The nanobody covered a patch on the toxin YoeB from Candidatus Kaiserbacteria, formed by short helical segments, the loop between them, a neighboring strand and turn, and the N-terminus. None of the binders was made or assayed, and all structures and effects on binding are computed predictions.

Target sequence: MIIGYDRTFEKKYAKLSQKVREQFKKRRDLFIQDPYHPLLYNHALHEPYAGCRCISVTGDYRAIFYHVSDSIVRFINIGTHHELFGT

Starting nanobody: DVQLVESGGGLVQAGGSLGLSCAASGTIKSINNMGWYRQAPGKQREMVATSLSGGDTYYADSAKGRFTISRDNAKNTVYLQMNSLKPEDTAVYYCNYRNIGMRRPGPSYWGQGTQVTVSS

A model of the two together, with the target as the first chain:
């Protein structure tokens, strides 16, 4: 599996606390080994993110990604549920 | 295509310990996830602990520090050592084997379940 990151993701990631960044790295490592591990809560999204998927980073933080191919994934955004989805 | 045989459940006093085991047979892939889930009456089945074939382990918050998952890849067997048991741990414990999939979940297989009852 090859993982890419959009500029929006990189900008938001750089502003996260060290704790949240470390937790993302743990969830990314789990995602590489077992993308559908129950702790990830990997699920499809609706508009405006139709065609994208979401995984849980913390109780509140989420990461949004899509499949470029069978072996390539691209993360496009990271933030709290409210920041990403307005709830 | 994968059969799971669980053992080790029973009745135990609060503060006690139990060991569960689960042997997998059939078409076992080298890259898989085996684990333990539990379901108490009236509740949803929840993850307790998982062991990836590469050696990494993951625990639910309720199990951390009290439960230890391990596996023997030569025997295709996963173990759950449960210590400091509480009445809240009372449930049917299920072994799970899952093939790992990239774009969709791999096939999942379940054991019959073994009852764990923790009396106060």
């Amino acid at each position: 599996m090859i993982i890419g990151y959009d500029r929006t993701f990189e900008k938001k990631y750089a502003k996260l606390s060290q704790k949240v960044r470390e937790q993302f790295k743990k969830r990314r490592d789990l995602f590489i080994q077992d993308p559908y591990h129950p702790l990830l809560y990997n699920h499809a999204l609706h508009e405006p993110y139709a065609g994208c998927r979401c995984i849980s980073v913390t109780g509140d933080y989420r990461a949004i990604f899509y499949h470029v191919s069978d072996s390539i994934v691209r993360f496009i955004n990271i933030g709290t549920h409210h920041e990403l989805f307005g709830t | 295509d994968v059969q799971l045989v669980e053992s080790g459940g029973g009745l135990v006093q609060a503060g006690g310990s139990l060991g569960l085991s689960c042997a997998a047979s059939g078409t076992i892939k080298s890259i898989n996830n085996m684990g333990w889930y539990r379901q108490a009456p009236g509740k949803q089945r929840e993850m307790v602990a998982t062991s990836l074939s590469g050696g990494d382990t993951y625990y639910a918050d309720s199990a951390k520090g009290r439960f230890t998952i391990s596996r023997d890849n030569a025997k295709n067997t996963v173990y759950l050592q449960m210590n400091s048991l509480k009445p809240e741990d009372t449930a049917v414990y299920y072994c799970n084997y899952r093939n790992i999939g990239m774009r969709r979940p791999g096939p999942s297989y379940w054991g019959q379940g073994t009852q764990v009852t923790v009396s106060s």

Residues are numbered sequentially along each chain, not by an antibody convention, and every edit was to the binder. At the start, binder CDR2 and framework M47 lay against target residues between L30 and L39. Binder N33 in CDR1 hydrogen-bonded to target D34, while CDR3 ran from D34 past target Y36 to M1, H67 and D70.

## Variant 1: G101R

G101R, in CDR3, was predicted to be strongly deleterious. The glycine had only grazed target P35 and Y36, and with arginine no reliable binding pose emerged. Such slight contacts did not explain the loss, although a large, charged side chain might have disturbed the loop.

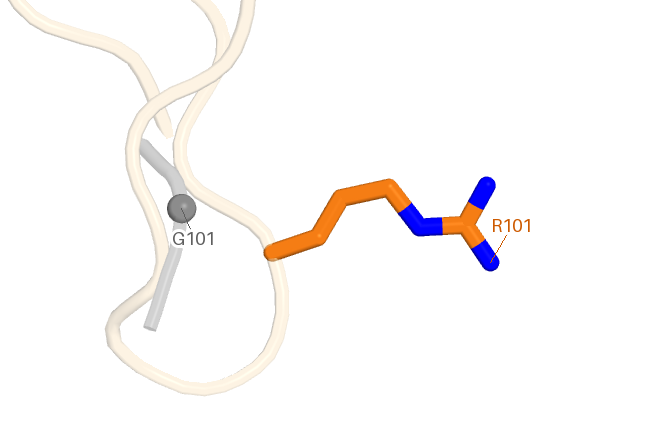
G101R overlaid on the earlier pose, with the old side chain gray and the new one orange; target residues, blue in these close-ups, are too distant to appear here. Throughout, dashed lines are the polar contacts of just the one model drawn; the text counts only contacts that most of the models share.

## Variant 2: I100H, R104M, P105L

The CDR3 edits I100H, R104M and P105L were together predicted to be highly deleterious. Binder I100 had rested against target D34 and P105 against target Y36, which R104 only brushed. The variant had no dependable pose. Losing the rigid proline ring or the aliphatic isoleucine may have mattered, but the effects could not be separated.

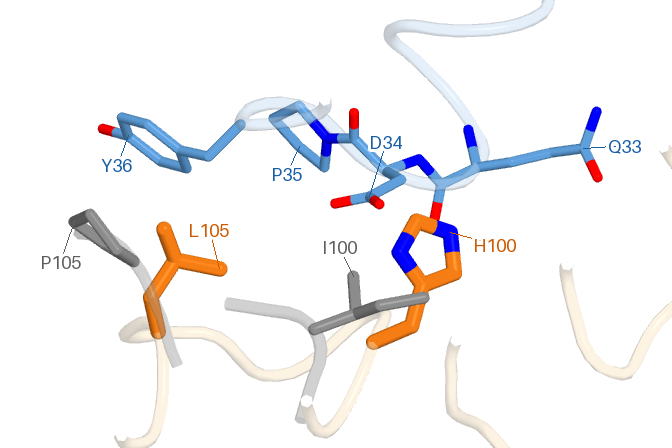
I100H and P105L overlaid on the earlier pose, with target Q33, D34, P35 and Y36.

## Variant 3: L52P, Y58L, P105L

A strongly deleterious effect was predicted for L52P and Y58L in CDR2 combined with P105L. Binder L52 had lain against target Q33, Y58 against L30, H37 and L39, and P105 against Y36. Packing was thus altered in both loops at once, with a proline newly constraining CDR2, and the complex could not be modelled with confidence.

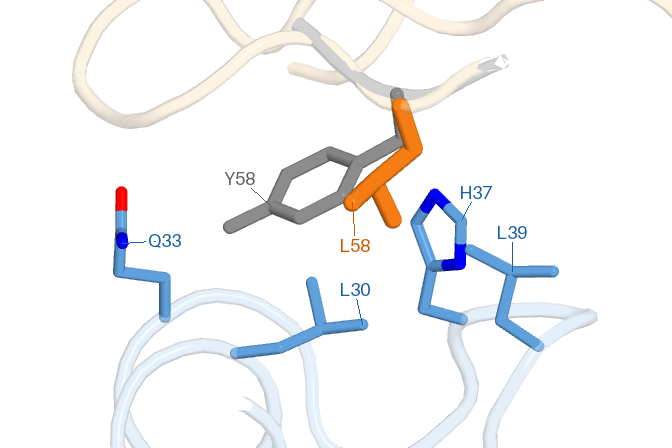
Y58L overlaid on the earlier pose, with target L30, Q33, H37 and L39.

## Variant 4: R104Q

R104Q was predicted to be neutral and was not kept. Glutamine, like arginine, made only glancing contact with target Y36, suggesting that the interface did not need a positive charge at this CDR3 position.

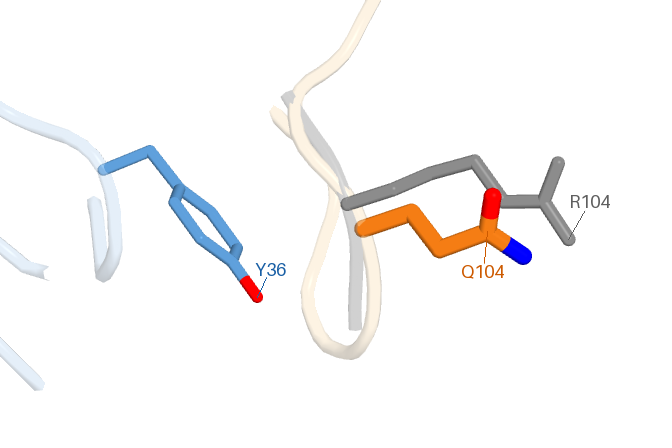
R104Q beside target Y36.

## Variant 5: Y58L

On its own, Y58L was predicted to be severely deleterious. The tyrosine had spanned target L30, H37 and L39, and leucine left the binder without a credible pose. Hydrophobicity alone was apparently insufficient, perhaps because a broad, flat ring can cover both leucines and the histidine where a shorter, branched side chain cannot.

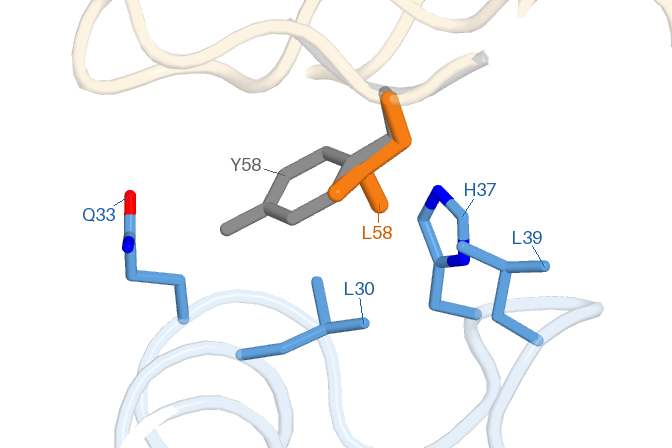
Y58L superposed on the earlier pose, near target L30, Q33, H37 and L39.

## Variant 6: G101R, M102V, R104E

Together, G101R, M102V and R104E were predicted to be beneficial, and this variant became the best design so far. Valine took over the methionine's contact with target M1, while binder residues 101 and 104 stayed marginal, near target P35 and Y36. These contacts did not explain the gain. Since G101R alone had been strongly deleterious, its effect seemed to depend on its neighbors; R104E may have relieved a crowding of positive charge in CDR3.

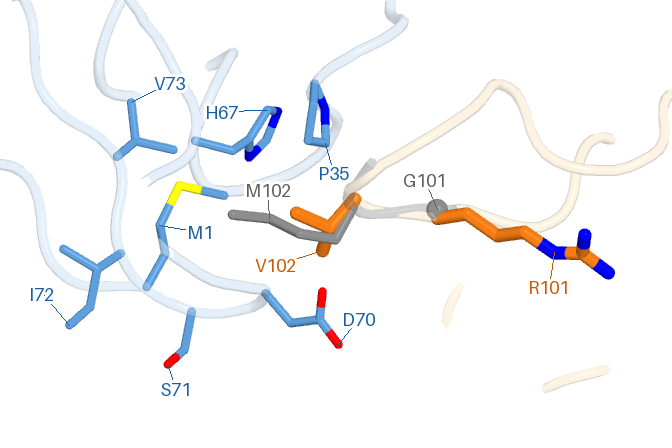
M102V and G101R, with target residues including M1, P35, H67 and D70.

## Variant 7: Y58D, R103K, E104D

The combination of Y58D, R103K and E104D was predicted to be very deleterious. Binder Y58, which by now also hydrogen-bonded to target Q33, gave way to a small carboxylate poorly suited to a leucine-rich surface. Binder R103 had lain along target H67 and D70, forming a salt bridge with D70 and a backbone hydrogen bond to Y36; E104 was peripheral. No reliable pose remained. Losing the tyrosine might have sufficed, so lysine could not be judged.

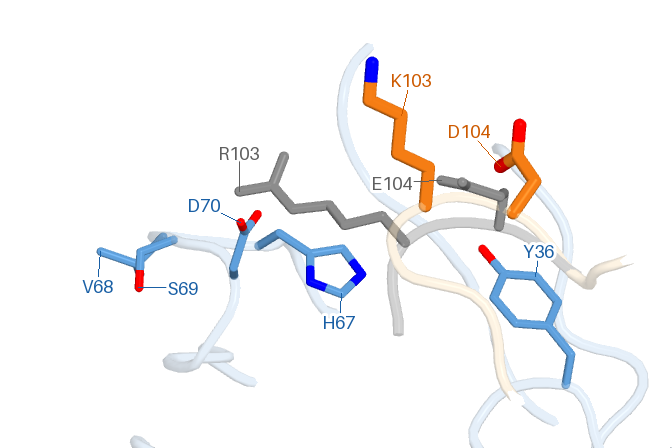
R103K and E104D overlaid on the earlier pose, with target Y36 and H67 through D70.

## Variant 8: L52N, D56H, R103Y

L52N, D56H and R103Y were jointly predicted to be deleterious. In CDR2, asparagine lost most of the leucine's contact with target Q33, whereas histidine preserved the aspartate's hydrogen bond to it. Binder Y103 kept the backbone bond to target Y36, lay against S69 and D70, and hydrogen-bonded to the D70 backbone, but could form no salt bridge. The missing charge pair and thinner packing were both plausible causes.

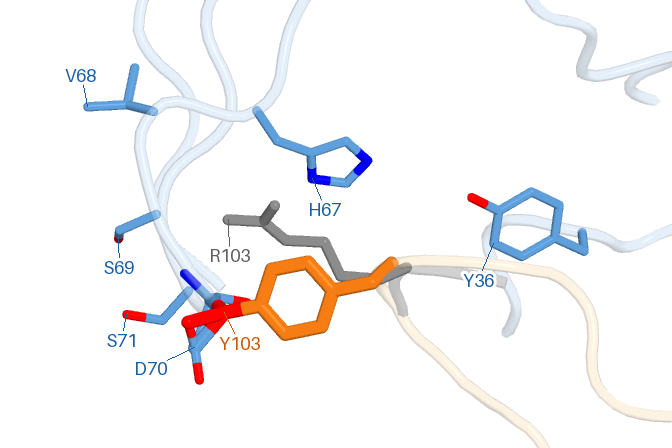
R103Y with target Y36 and H67 through S71.

## Variant 9: D56A

The prediction for D56A was beneficial, and the edit was carried forward. The aspartate had touched and hydrogen-bonded to target Q33, which alanine scarcely reached. The bond was evidently dispensable. One possibility is that it had not repaid the cost of partly removing a carboxylate from water.

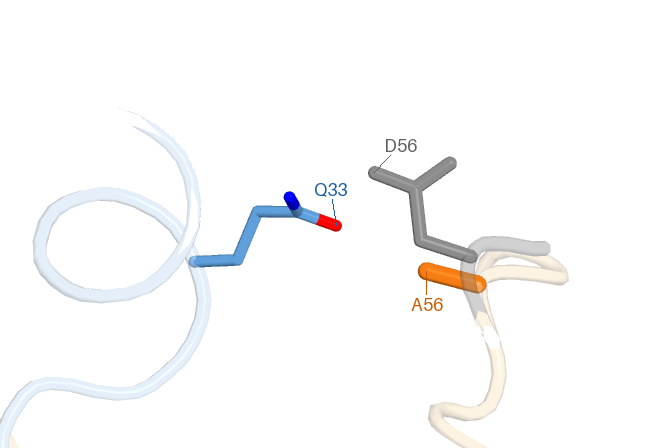
D56A beside target Q33.

## Variant 10: T50R, Y58G, R103S

T50R, Y58G and R103S were predicted to be strongly deleterious as a set. Binder T50, in CDR2, had fitted against target H37 and hydrogen-bonded to it, and arginine was probably too bulky there. Glycine removed the ring covering target L30, H37 and L39, and serine removed the charge that paired with target D70. No convincing pose was found, and any of these edits could have contributed.

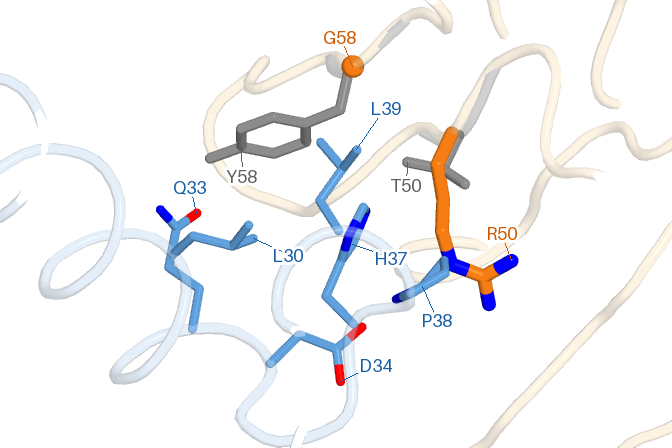
Y58G and T50R overlaid on the earlier pose, with target L30, Q33, D34 and H37 through L39.

## Variant 11: L52I, I100Q, R101K

For L52I, I100Q and R101K, the predicted effect was highly deleterious. Isoleucine 52 only skimmed target L30, Q33, D34 and H37, where leucine had sat firmly against Q33. Glutamine 100 still met target D34, and lysine 101 remained marginal. Binder R98 even gained contact with target Y36, and E104 a backbone hydrogen bond to it. The β-branched isoleucine may have fitted less well, but the contacts did not account for so large a loss.

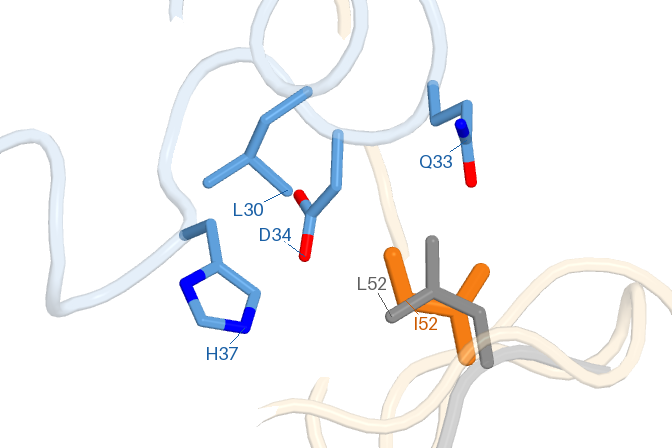
L52I with target L30, Q33, D34 and H37.

## Variant 12: V102I

V102I was predicted to be neutral, leaving the best design so far unchanged. Isoleucine lay against target M1 as valine had, and its extra carbon appeared to add little.

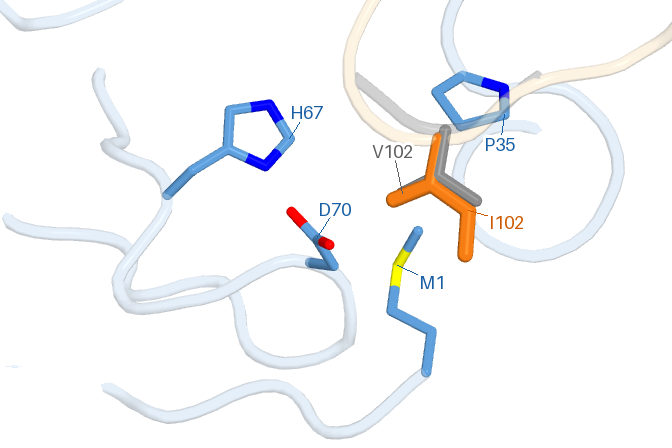
V102I with target M1, P35, H67 and D70.

## Variant 13: N33D, Y58D, V102G

Combining N33D, Y58D and V102G was predicted to be severely deleterious. Binder N33 had hydrogen-bonded to target D34, so aspartate would set one negative charge against another. The other edits removed the tyrosine ring from target L30, H37 and L39, and the valine side chain from target M1. As with every earlier replacement of Y58, the pose became uncertain, which obscured the individual effects.

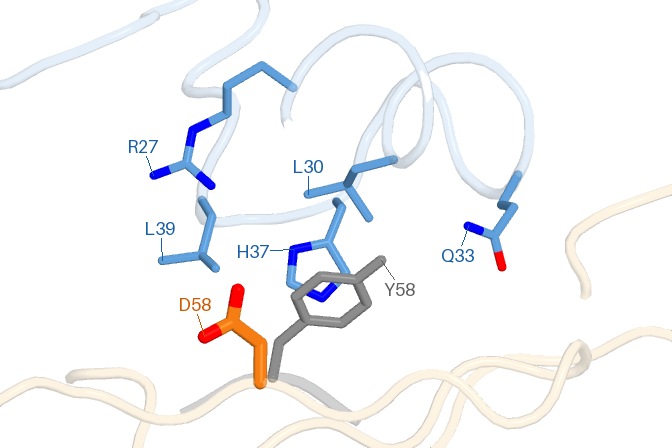
Y58D overlaid on the earlier pose, with target R27, L30, Q33, H37 and L39.

## Variant 14: I31K

I31K, in CDR1, was predicted to be beneficial and was retained. Neither side chain made persistent contact with the target, so the contacts offered no explanation. Lysine may have suited an exposed position better, or complemented the acidic residues of the patch from a distance.

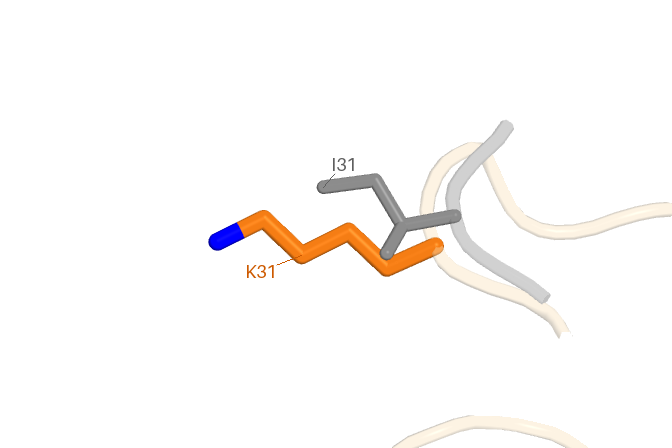
I31K, with no target residue near enough to be drawn.

## Variant 15: G54S, N99V, V102I

A beneficial effect was predicted for G54S, N99V and V102I, and all three entered the best design so far. In CDR2, serine 54 formed a hydrogen bond to target Q33 where glycine had made no lasting contact. Binder residue 99 stayed off the target, and isoleucine 102 traded the valine's firm contact with target M1 for light touches on M1, P35, Y36, H67 and D70. V102I had earlier been neutral, making the new bond a plausible source of the gain, though an indirect effect of N99V was not excluded.

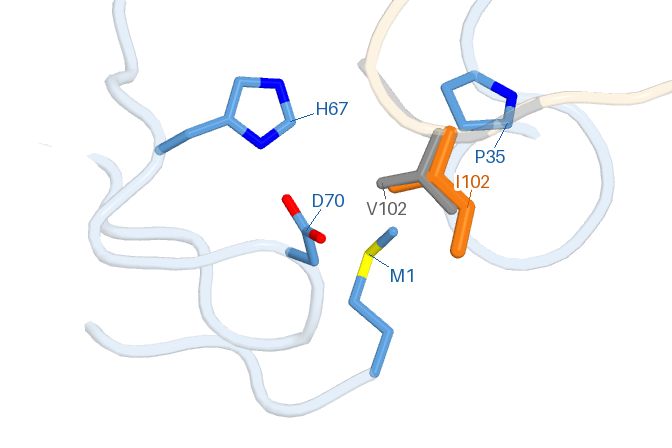
V102I near target M1, P35, H67 and D70.

## Variant 16: L52N, R103Q, P105M

L52N, R103Q and P105M were predicted to be strongly deleterious in combination. Binder L52 had by now covered target Q33 and D34, whereas asparagine hardly reached Q33. Binder T50 also lost its packing against target H37, and S54 its bond to Q33. Glutamine 103 kept the arginine's packing and backbone bond, but replaced the salt bridge with hydrogen bonds to target D70 and the S69 backbone. Methionine 105 still met target Y36. As in variant 8, a looser CDR2 and the lost charge pair were likely contributors.

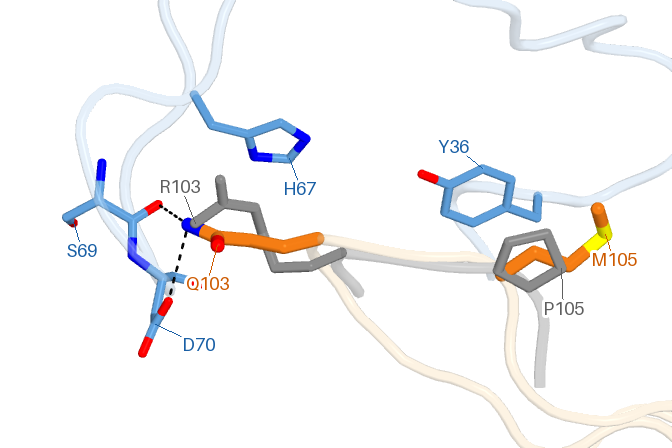
R103Q and P105M with target Y36, H67, S69 and D70.

## Variant 17: Y59P

Y59P, in CDR2, was predicted to be neutral and was not adopted. The tyrosine had only brushed target L39, and proline made no consistent contact. Unlike its neighbor Y58, this ring seemed to contribute little to the interface.

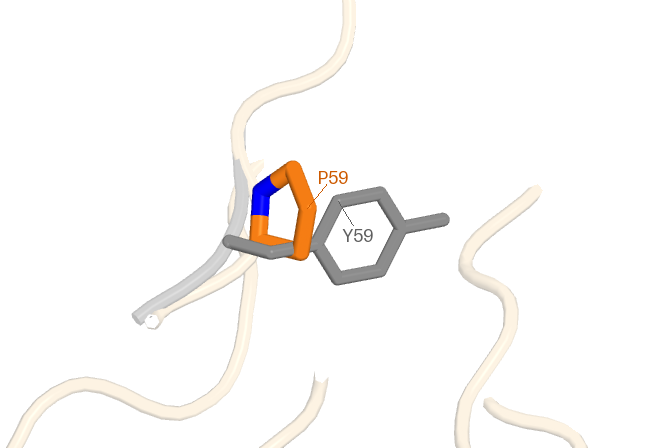
Y59P, with no target residue close enough to be shown.

## Variant 18: R98N

The single CDR3 edit R98N was predicted to be strongly deleterious. Arginine had formed a salt bridge with target D34, whereas the shorter, uncharged asparagine made no sustained contact with the target. This pointed to the charge pair as a mainstay of the modelled interface.

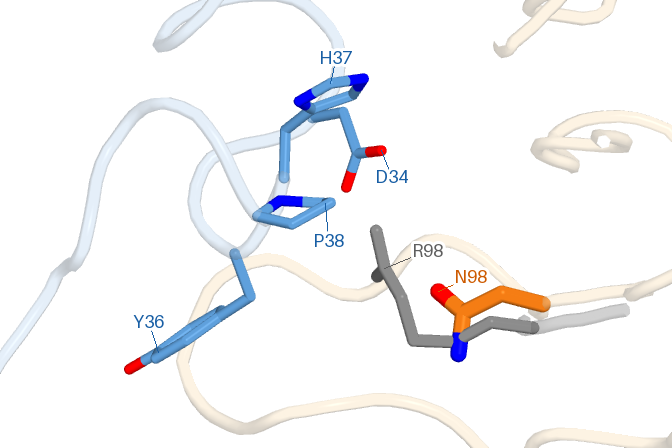
R98N with target D34, Y36, H37 and P38.

## The final design and what the target favors

The best design overall was variant 15, which carried I31K, G54S, D56A, N99V, G101R, M102I and R104E. It was predicted to bind far better than the starting nanobody, with a confidently modelled interface.

Final nanobody: DVQLVESGGGLVQAGGSLGLSCAASGTIKSKNNMGWYRQAPGKQREMVATSLSSGATYYADSAKGRFTISRDNAKNTVYLQMNSLKPEDTAVYYCNYRVIRIREPGPSYWGQGTQVTVSS

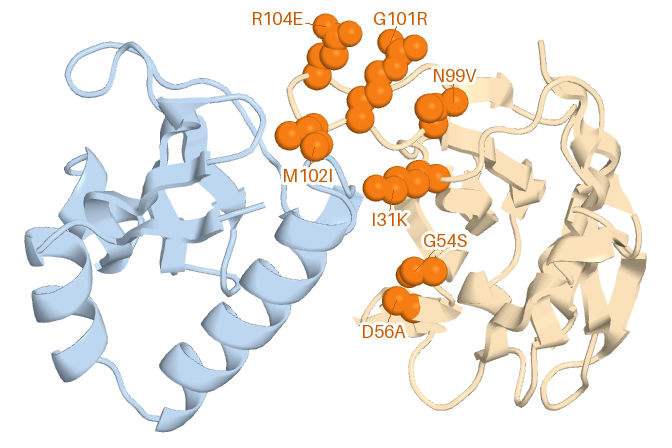
The final complex, with the target pale blue, the binder pale orange and side chains that differ from the start as orange spheres.

The predictions most clearly favored two binder residues, each probed by a single edit: a broad aromatic ring, Y58, over target L30, H37 and L39, and a long cation, R98, paired with target D34. They also favored keeping R103 against target D70, L52 against Q33 and D34, the small polar T50 at H37, N33 and I100 at D34, and P105 against Y36, although these were only changed alongside other edits. Binder framework residues Y37 and M47, never varied, covered target P38, with M47 also reaching L39.

The gains came from edits around this core. Near target Q33, the predictions favored small, uncharged side chains, with alanine at binder position 56 and, less certainly, serine at 54. Lysine was preferred to isoleucine at 31, and positions 59, 102 and 104 tolerated change. The predictions argued against shrinking Y58, removing either salt bridge, placing an acid opposite target D34, or introducing R101 without accompanying changes in its loop.